Mutating a minibinder against a GFA family protein

The target was a GFA family protein from Burkholderiaceae.

Target sequence: MDNTVYRGSCLCGGVKLSLAAGPLAVALCHCQHCQKQSGSAFSAAMIVPAAAVEIDGTLSEFIDTSDSGQAVSRRFCGVCGSPVQTASAATDAQGITVIKAGLMDLPSMPAPQMQIYCDRAVSWMPDLPGTARFDRMPPAAESPSKE

Starting minibinder: GSEEKEEKLKKFVRKNLEELKERLMELIDEGEEKGESIAEVERKFDDILQAAAQKLFDYARKHGLQKYVADVLMKVLEVRKEVVEELKERRRRN

Folding the sequences together gives this model.
Amino acid sequence: MDNTVYRGSCLCGGVKLSLAAGPLAVALCHCQHCQKQSGSAFSAAMIVPAAAVEIDGTLSEFIDTSDSGQAVSRRFCGVCGSPVQTASAATDAQGITVIKAGLMDLPSMPAPQMQIYCDRAVSWMPDLPGTARFDRMPPAAESPSKE
Amino acid sequence: GSEEKEEKLKKFVRKNLEELKERLMELIDEGEEKGESIAEVERKFDDILQAAAQKLFDYARKHGLQKYVADVLMKVLEVRKEVVEELKERRRRN
Repeated sequence: MDNTVYRGSCLCGGVKLSLAAGPLAVALCHCQHCQKQSGSAFSAAMIVPAAAVEIDGTLSEFIDTSDSGQAVSRRFCGVCGSPVQTASAATDAQGITVIKAGLMDLPSMPAPQMQIYCDRAVSWMPDLPGTARFDRMPPAAESPSKE
Repeated sequence: GSEEKEEKLKKFVRKNLEELKERLMELIDEGEEKGESIAEVERKFDDILQAAAQKLFDYARKHGLQKYVADVLMKVLEVRKEVVEELKERRRRN
């Protein structure tokens, strides 16, 4: 009964999404690709198991190259432009996907645990105490295996 | 010292990941008894995984060790991957 179902939609409503539970983590990404794609000083990204996400509607796709040289699928509503989902070979291998937190309707956007690409953050960015700050990608996310 | 806090975090993470895995494995058994689909069982995993991740993040944050949040997340995801693979394998054998 107390399980939260996160529901969201793009600006025009043509893409709807739901998460069976809250995200595993929320990260703010300050890289310039995210700044440009979001039209914002940063992107707020929910890290979720791919199996937990239901997306209804049609997504358009832009294949981008990240600062690390990796192909990144940036999916959005082709009608209203709302960014919806980001995926890559790395997230696929981990069984996760990234959902843009700004799509969520209720009741509040989840607070972030970490900030990445902080070396690109705008100089006027307010302090967010308690978050883990990384100048680029966290080492664990770049090399999940340590043998 | 800081080494002492890091060791306590490692122990806390290890204990909670063991408990998490045990709980997820119980859900596999319960789902089999109830005739639940793989998708139904996986949805139950996600609530428990989310709660476990937040508990571990809160502990790290409370002790000034939030720099380890990404490592903790990866470990939670590793547990999920292992348990999902076990669920699928058991259902193939049945």

All structures and binding effects described here are computational predictions, with no experimental measurements behind them.

The first candidate was E7R, which left predicted binding essentially unchanged. Binder position 7, in helix 1, had no lasting contact with the target as either glutamate or arginine, so the charge reversal probably had nothing to act on. The starting design remained the current lead.

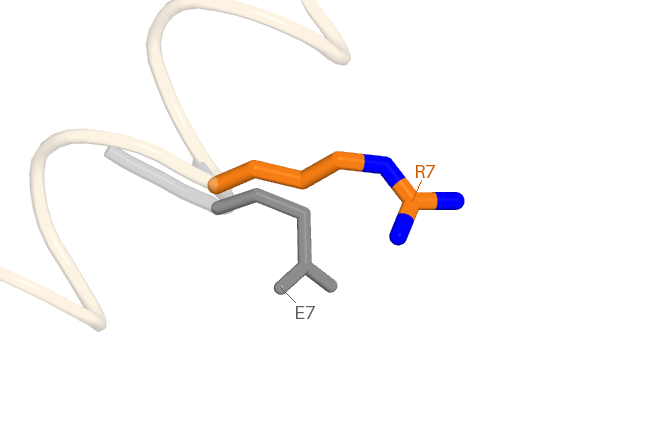
E7R, with the old side chain in gray and the new one in orange; target residues, blue in these close-ups, are too distant to appear here. Here and below, any dashes link polar atoms that lie close in one sampled model; the description keeps to bonds found in a majority of the models.

R61N, in helix 2, reduced predicted binding. The binder's Arg61 had rested against target Gly130, a loop residue that the shorter asparagine only grazed. Binder Gln54 also lost its hydrogen bond to the backbone of target Leu24. Glycine leaves its backbone exposed, and arginine's length may have been needed to reach that surface. The mutation was dropped.

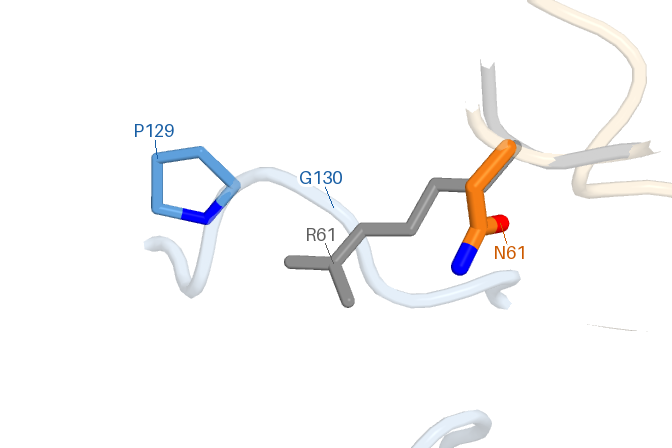
R61N beside target Pro129 and Gly130.

A53P, also in helix 2, scored far below the current lead and was discarded. Binder Ala53 had just brushed target Leu24, whereas proline pressed against it. Binder Leu73 also gained contact with Leu24, and binder Gln50 formed a hydrogen bond to the backbone of target Gly22, although Gln54 lost its bond to Leu24. Proline lacks the backbone NH that a helix relies on, so strain in this interface helix plausibly outweighed the added contacts.

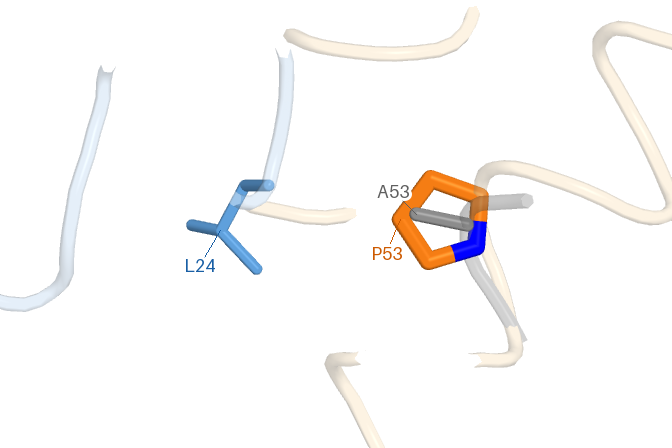
A53P next to target Leu24.

With K67G, in helix 3, predicted binding stayed about the same. Lysine and glycine alike made only marginal contact with target Ala132 and Phe134, suggesting that this side chain contributed little. The current lead kept Lys67.

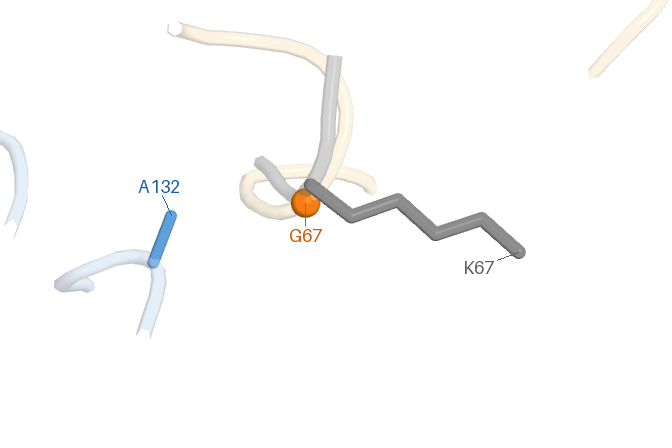
K67G near target Ala132.

D47N, in helix 2, was predicted to stabilize the complex. The binder's Asp47 had only skimmed target Asn3, Ala20 and Ala21. Asparagine lay against Ala21 and formed a hydrogen bond to the backbone of Ala20. It is nearly the same size as aspartate, but it is neutral and can donate hydrogen bonds, which likely suited a loop offering backbone groups and small nonpolar side chains. This candidate became the current lead.

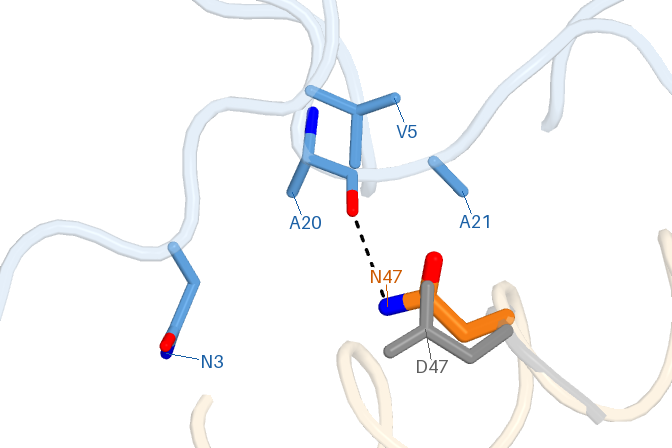
D47N with target Asn3, Val5, Ala20 and Ala21.

Predicted binding was reduced by L77F, in helix 3. Binder Leu77 had sat against target Ile96, and phenylalanine extended that contact to target Leu24 and Ile47. These strand residues form a hydrophobic patch, so the extra contacts alone do not explain the result. The rigid ring may have been too bulky to fit comfortably. Leucine stayed in place.

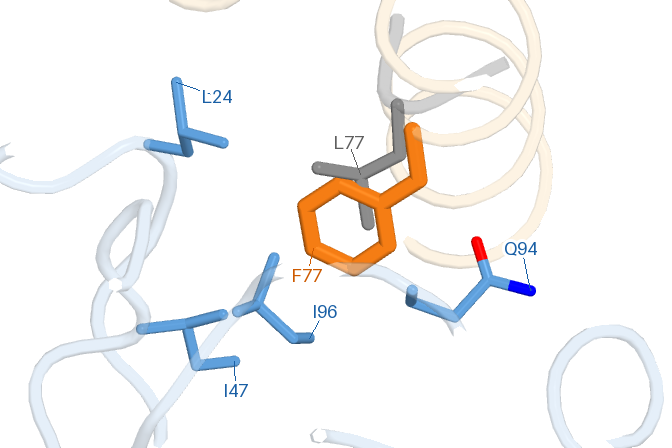
L77F among target Leu24, Ile47, Gln94 and Ile96.

Q54M, in helix 2, improved predicted binding. The binder's Gln54 had been hydrogen bonded to the backbone of target Leu24. Methionine gave up that bond and made only light contact with target Pro23, Leu24, Ala25 and Gln113, while binder Leu73 settled against Leu24. A flexible nonpolar side chain may suit this largely hydrophobic stretch better than an amide, which must shed water to bind. Met54 joined Asn47 in the current lead.

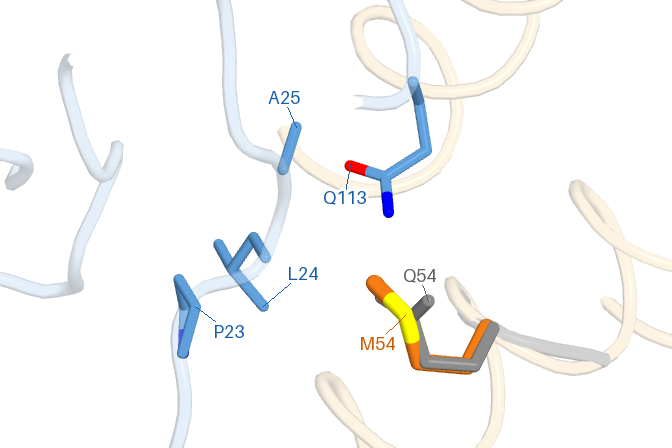
Q54M alongside target Pro23, Leu24, Ala25 and Gln113.

E7R was then tried on this updated lead and scored about level with it. As before, neither side chain at this helix 1 position engaged the target consistently, and Glu7 was retained.

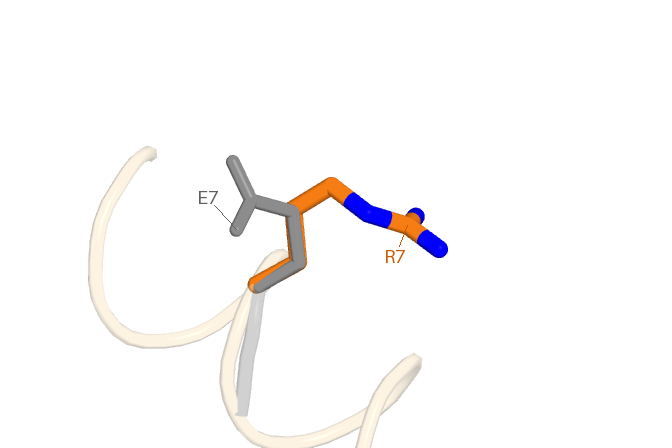
E7R, with no target residue near enough to be drawn.

E42D, in helix 2, was predicted to destabilize the complex substantially. Binder Glu42 had leaned on target Ala51, which aspartate scarcely reached, and the neighboring binder Arg43 lost contact with target Ala20. The charge was the same, so the missing methylene group probably mattered, both for reach and because aspartate is less comfortable in a helix. The mutation was not kept.

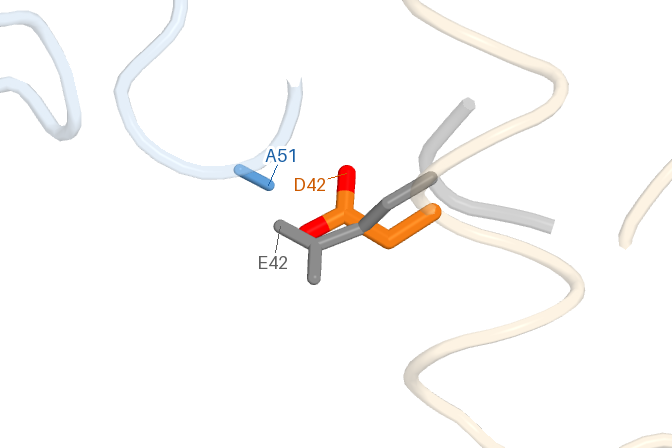
E42D next to target Ala51.

The opposite exchange one turn along the helix, D46E, scored below the current lead. The binder's Asp46 had contacted target Pro49, and glutamate touched both Pro49 and Ala52. Elsewhere, binder Arg43 came away from target Ala20, and binder Leu73 from target Leu24. The longer side chain may have nudged the binder out of its best fit, so Asp46 stayed.

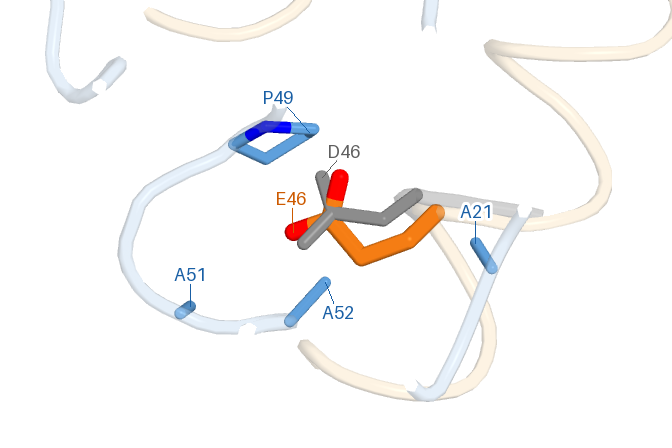
D46E with target Ala21, Pro49, Ala51 and Ala52.

L77I, in helix 3, scored above the current lead. Isoleucine preserved leucine's contact with target Ile96 and added target Gln94. Binder Gln66 also gained contact with target Ala132, while binder Asn47 lost its hydrogen bond to target Ala20 and its contact with Ala21. Isoleucine has the same volume as leucine but branches nearer the backbone. Taken with the phenylalanine result, this suggested that the shape of the side chain mattered more here than added bulk. Ile77 was carried forward with Asn47 and Met54.

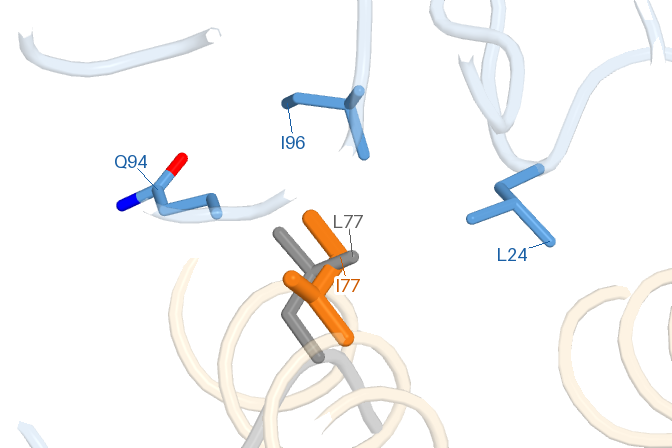
L77I near target Leu24, Gln94 and Ile96.

F57R, in helix 2, sharply reduced predicted binding and was rejected. The binder's Phe57 had lain across target Ala25 and Gln113. With arginine, the binder could not be placed reliably on the target, so the new contacts are unknown. A likely explanation is that the ring covered a surface poorly suited to a flexible, charged side chain.

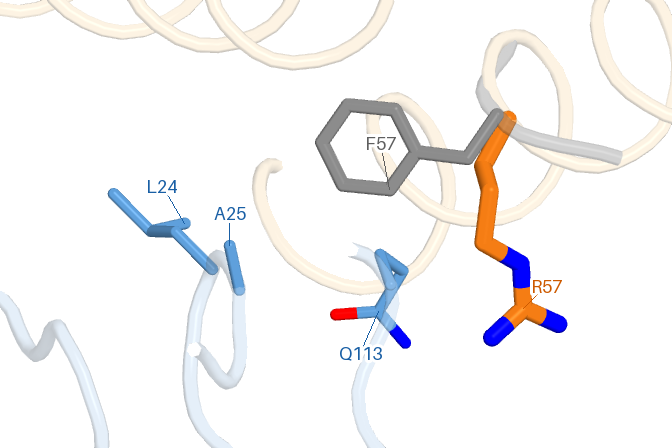
F57R, with the variant overlaid on the earlier design's pose, beside target Leu24, Ala25 and Gln113.

K10R, in helix 1, made no appreciable difference to predicted binding. Neither lysine nor arginine held a contact with the target. Binder Asn47 regained its contact with target Ala21, without evident benefit, and the current lead stood.

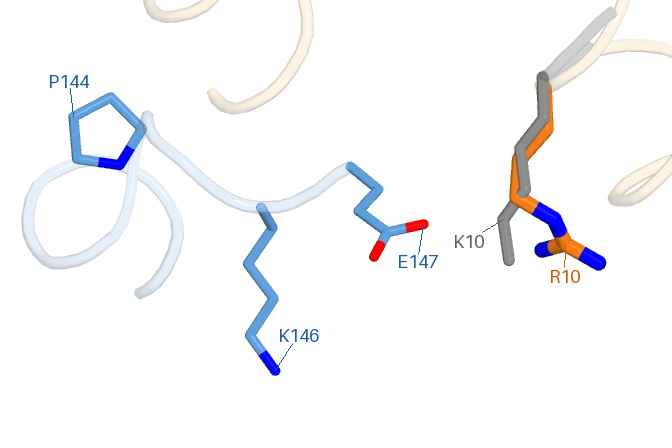
K10R with target Pro144, Lys146 and Glu147.

Predicted binding was likewise unchanged by K10F. The aromatic ring found no stable partner on the target, just as lysine had not. Binder Asn47 recovered its interactions with target Ala20 and Ala21, while binder Gln66 lost contact with target Ala132. Position 10 appeared to lie outside the working interface, and Lys10 was kept.

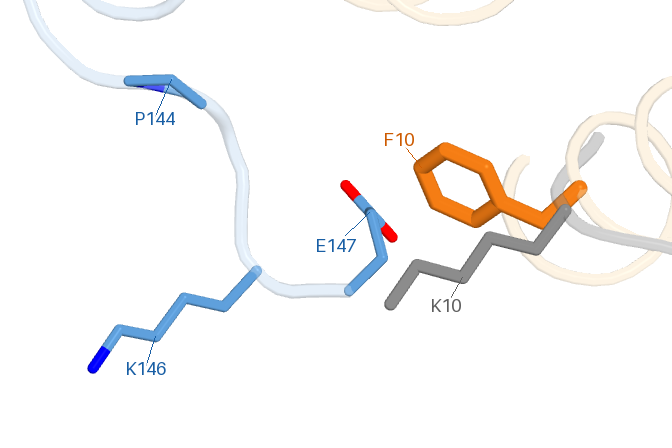
K10F with target Pro144, Lys146 and Glu147.

K81M, in helix 3, scored roughly the same as the current lead and was not adopted. Binder Lys81 had lightly brushed target Ala93, whereas methionine rested on target Gln94. Binder Asn47 again picked up its interactions with target Ala20 and Ala21. The new contact with a polar residue may have buried too little surface to matter.

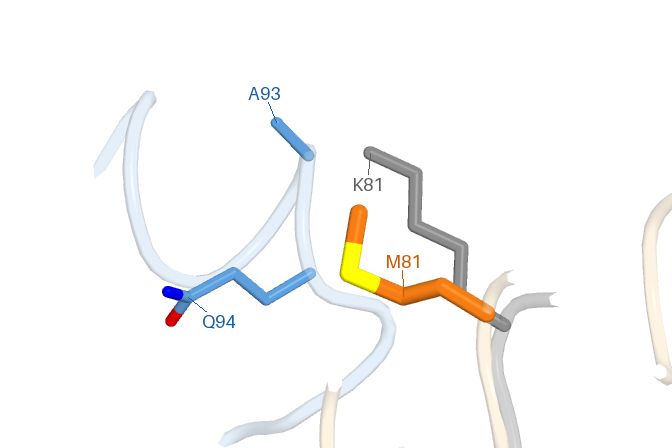
K81M beside target Ala93 and Gln94.

The best design overall carried D47N, Q54M and L77I. It scored far above the starting design, and its interface was predicted with confidence.

Final minibinder: GSEEKEEKLKKFVRKNLEELKERLMELIDEGEEKGESIAEVERKFDNILQAAAMKLFDYARKHGLQKYVADVLMKVIEVRKEVVEELKERRRRN

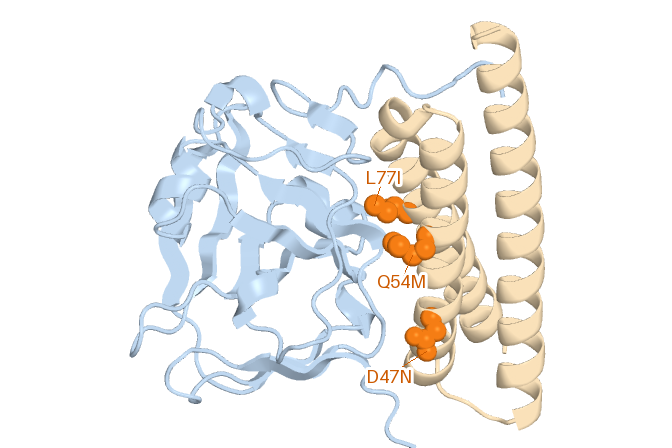
The final complex, with the target in pale blue, the binder in pale orange and the side chains that differ from the start as orange spheres.

For this target, the predictions favor an interface carried by binder helices 2 and 3, with nonpolar side chains covering target Leu24, Ala25, Ile96 and Gln113. In the final model, binder Phe57 lay on target Ala25 and Gln113, Met54 on Gln113, Leu73 on Leu24 and Ala25, and Ile77 on Gln94 and Ile96. That points to keeping the aromatic ring at 57, a flexible nonpolar residue at 54 and a compact branched one at 77.

Around that patch, the predictions favor side chains of the appropriate length: binder Glu42 at target Ala51, the shorter Asp46 at Pro49 and Ala52, and the long Arg61 at Gly130. Neutral asparagine was preferred to aspartate at binder position 47, although its hydrogen bond came and went between models. Binder Gln50, Gln66, Ala70 and Arg80 also made contacts but were never varied.

The predictions argue against arginine at binder position 57, proline at 53, phenylalanine at 77, shortening 42 or 61, and lengthening 46. The mutations tried at 7, 10, 67 and 81 made little difference. Extra contacts alone were a poor guide, since A53P and L77F both added some and still reduced predicted binding.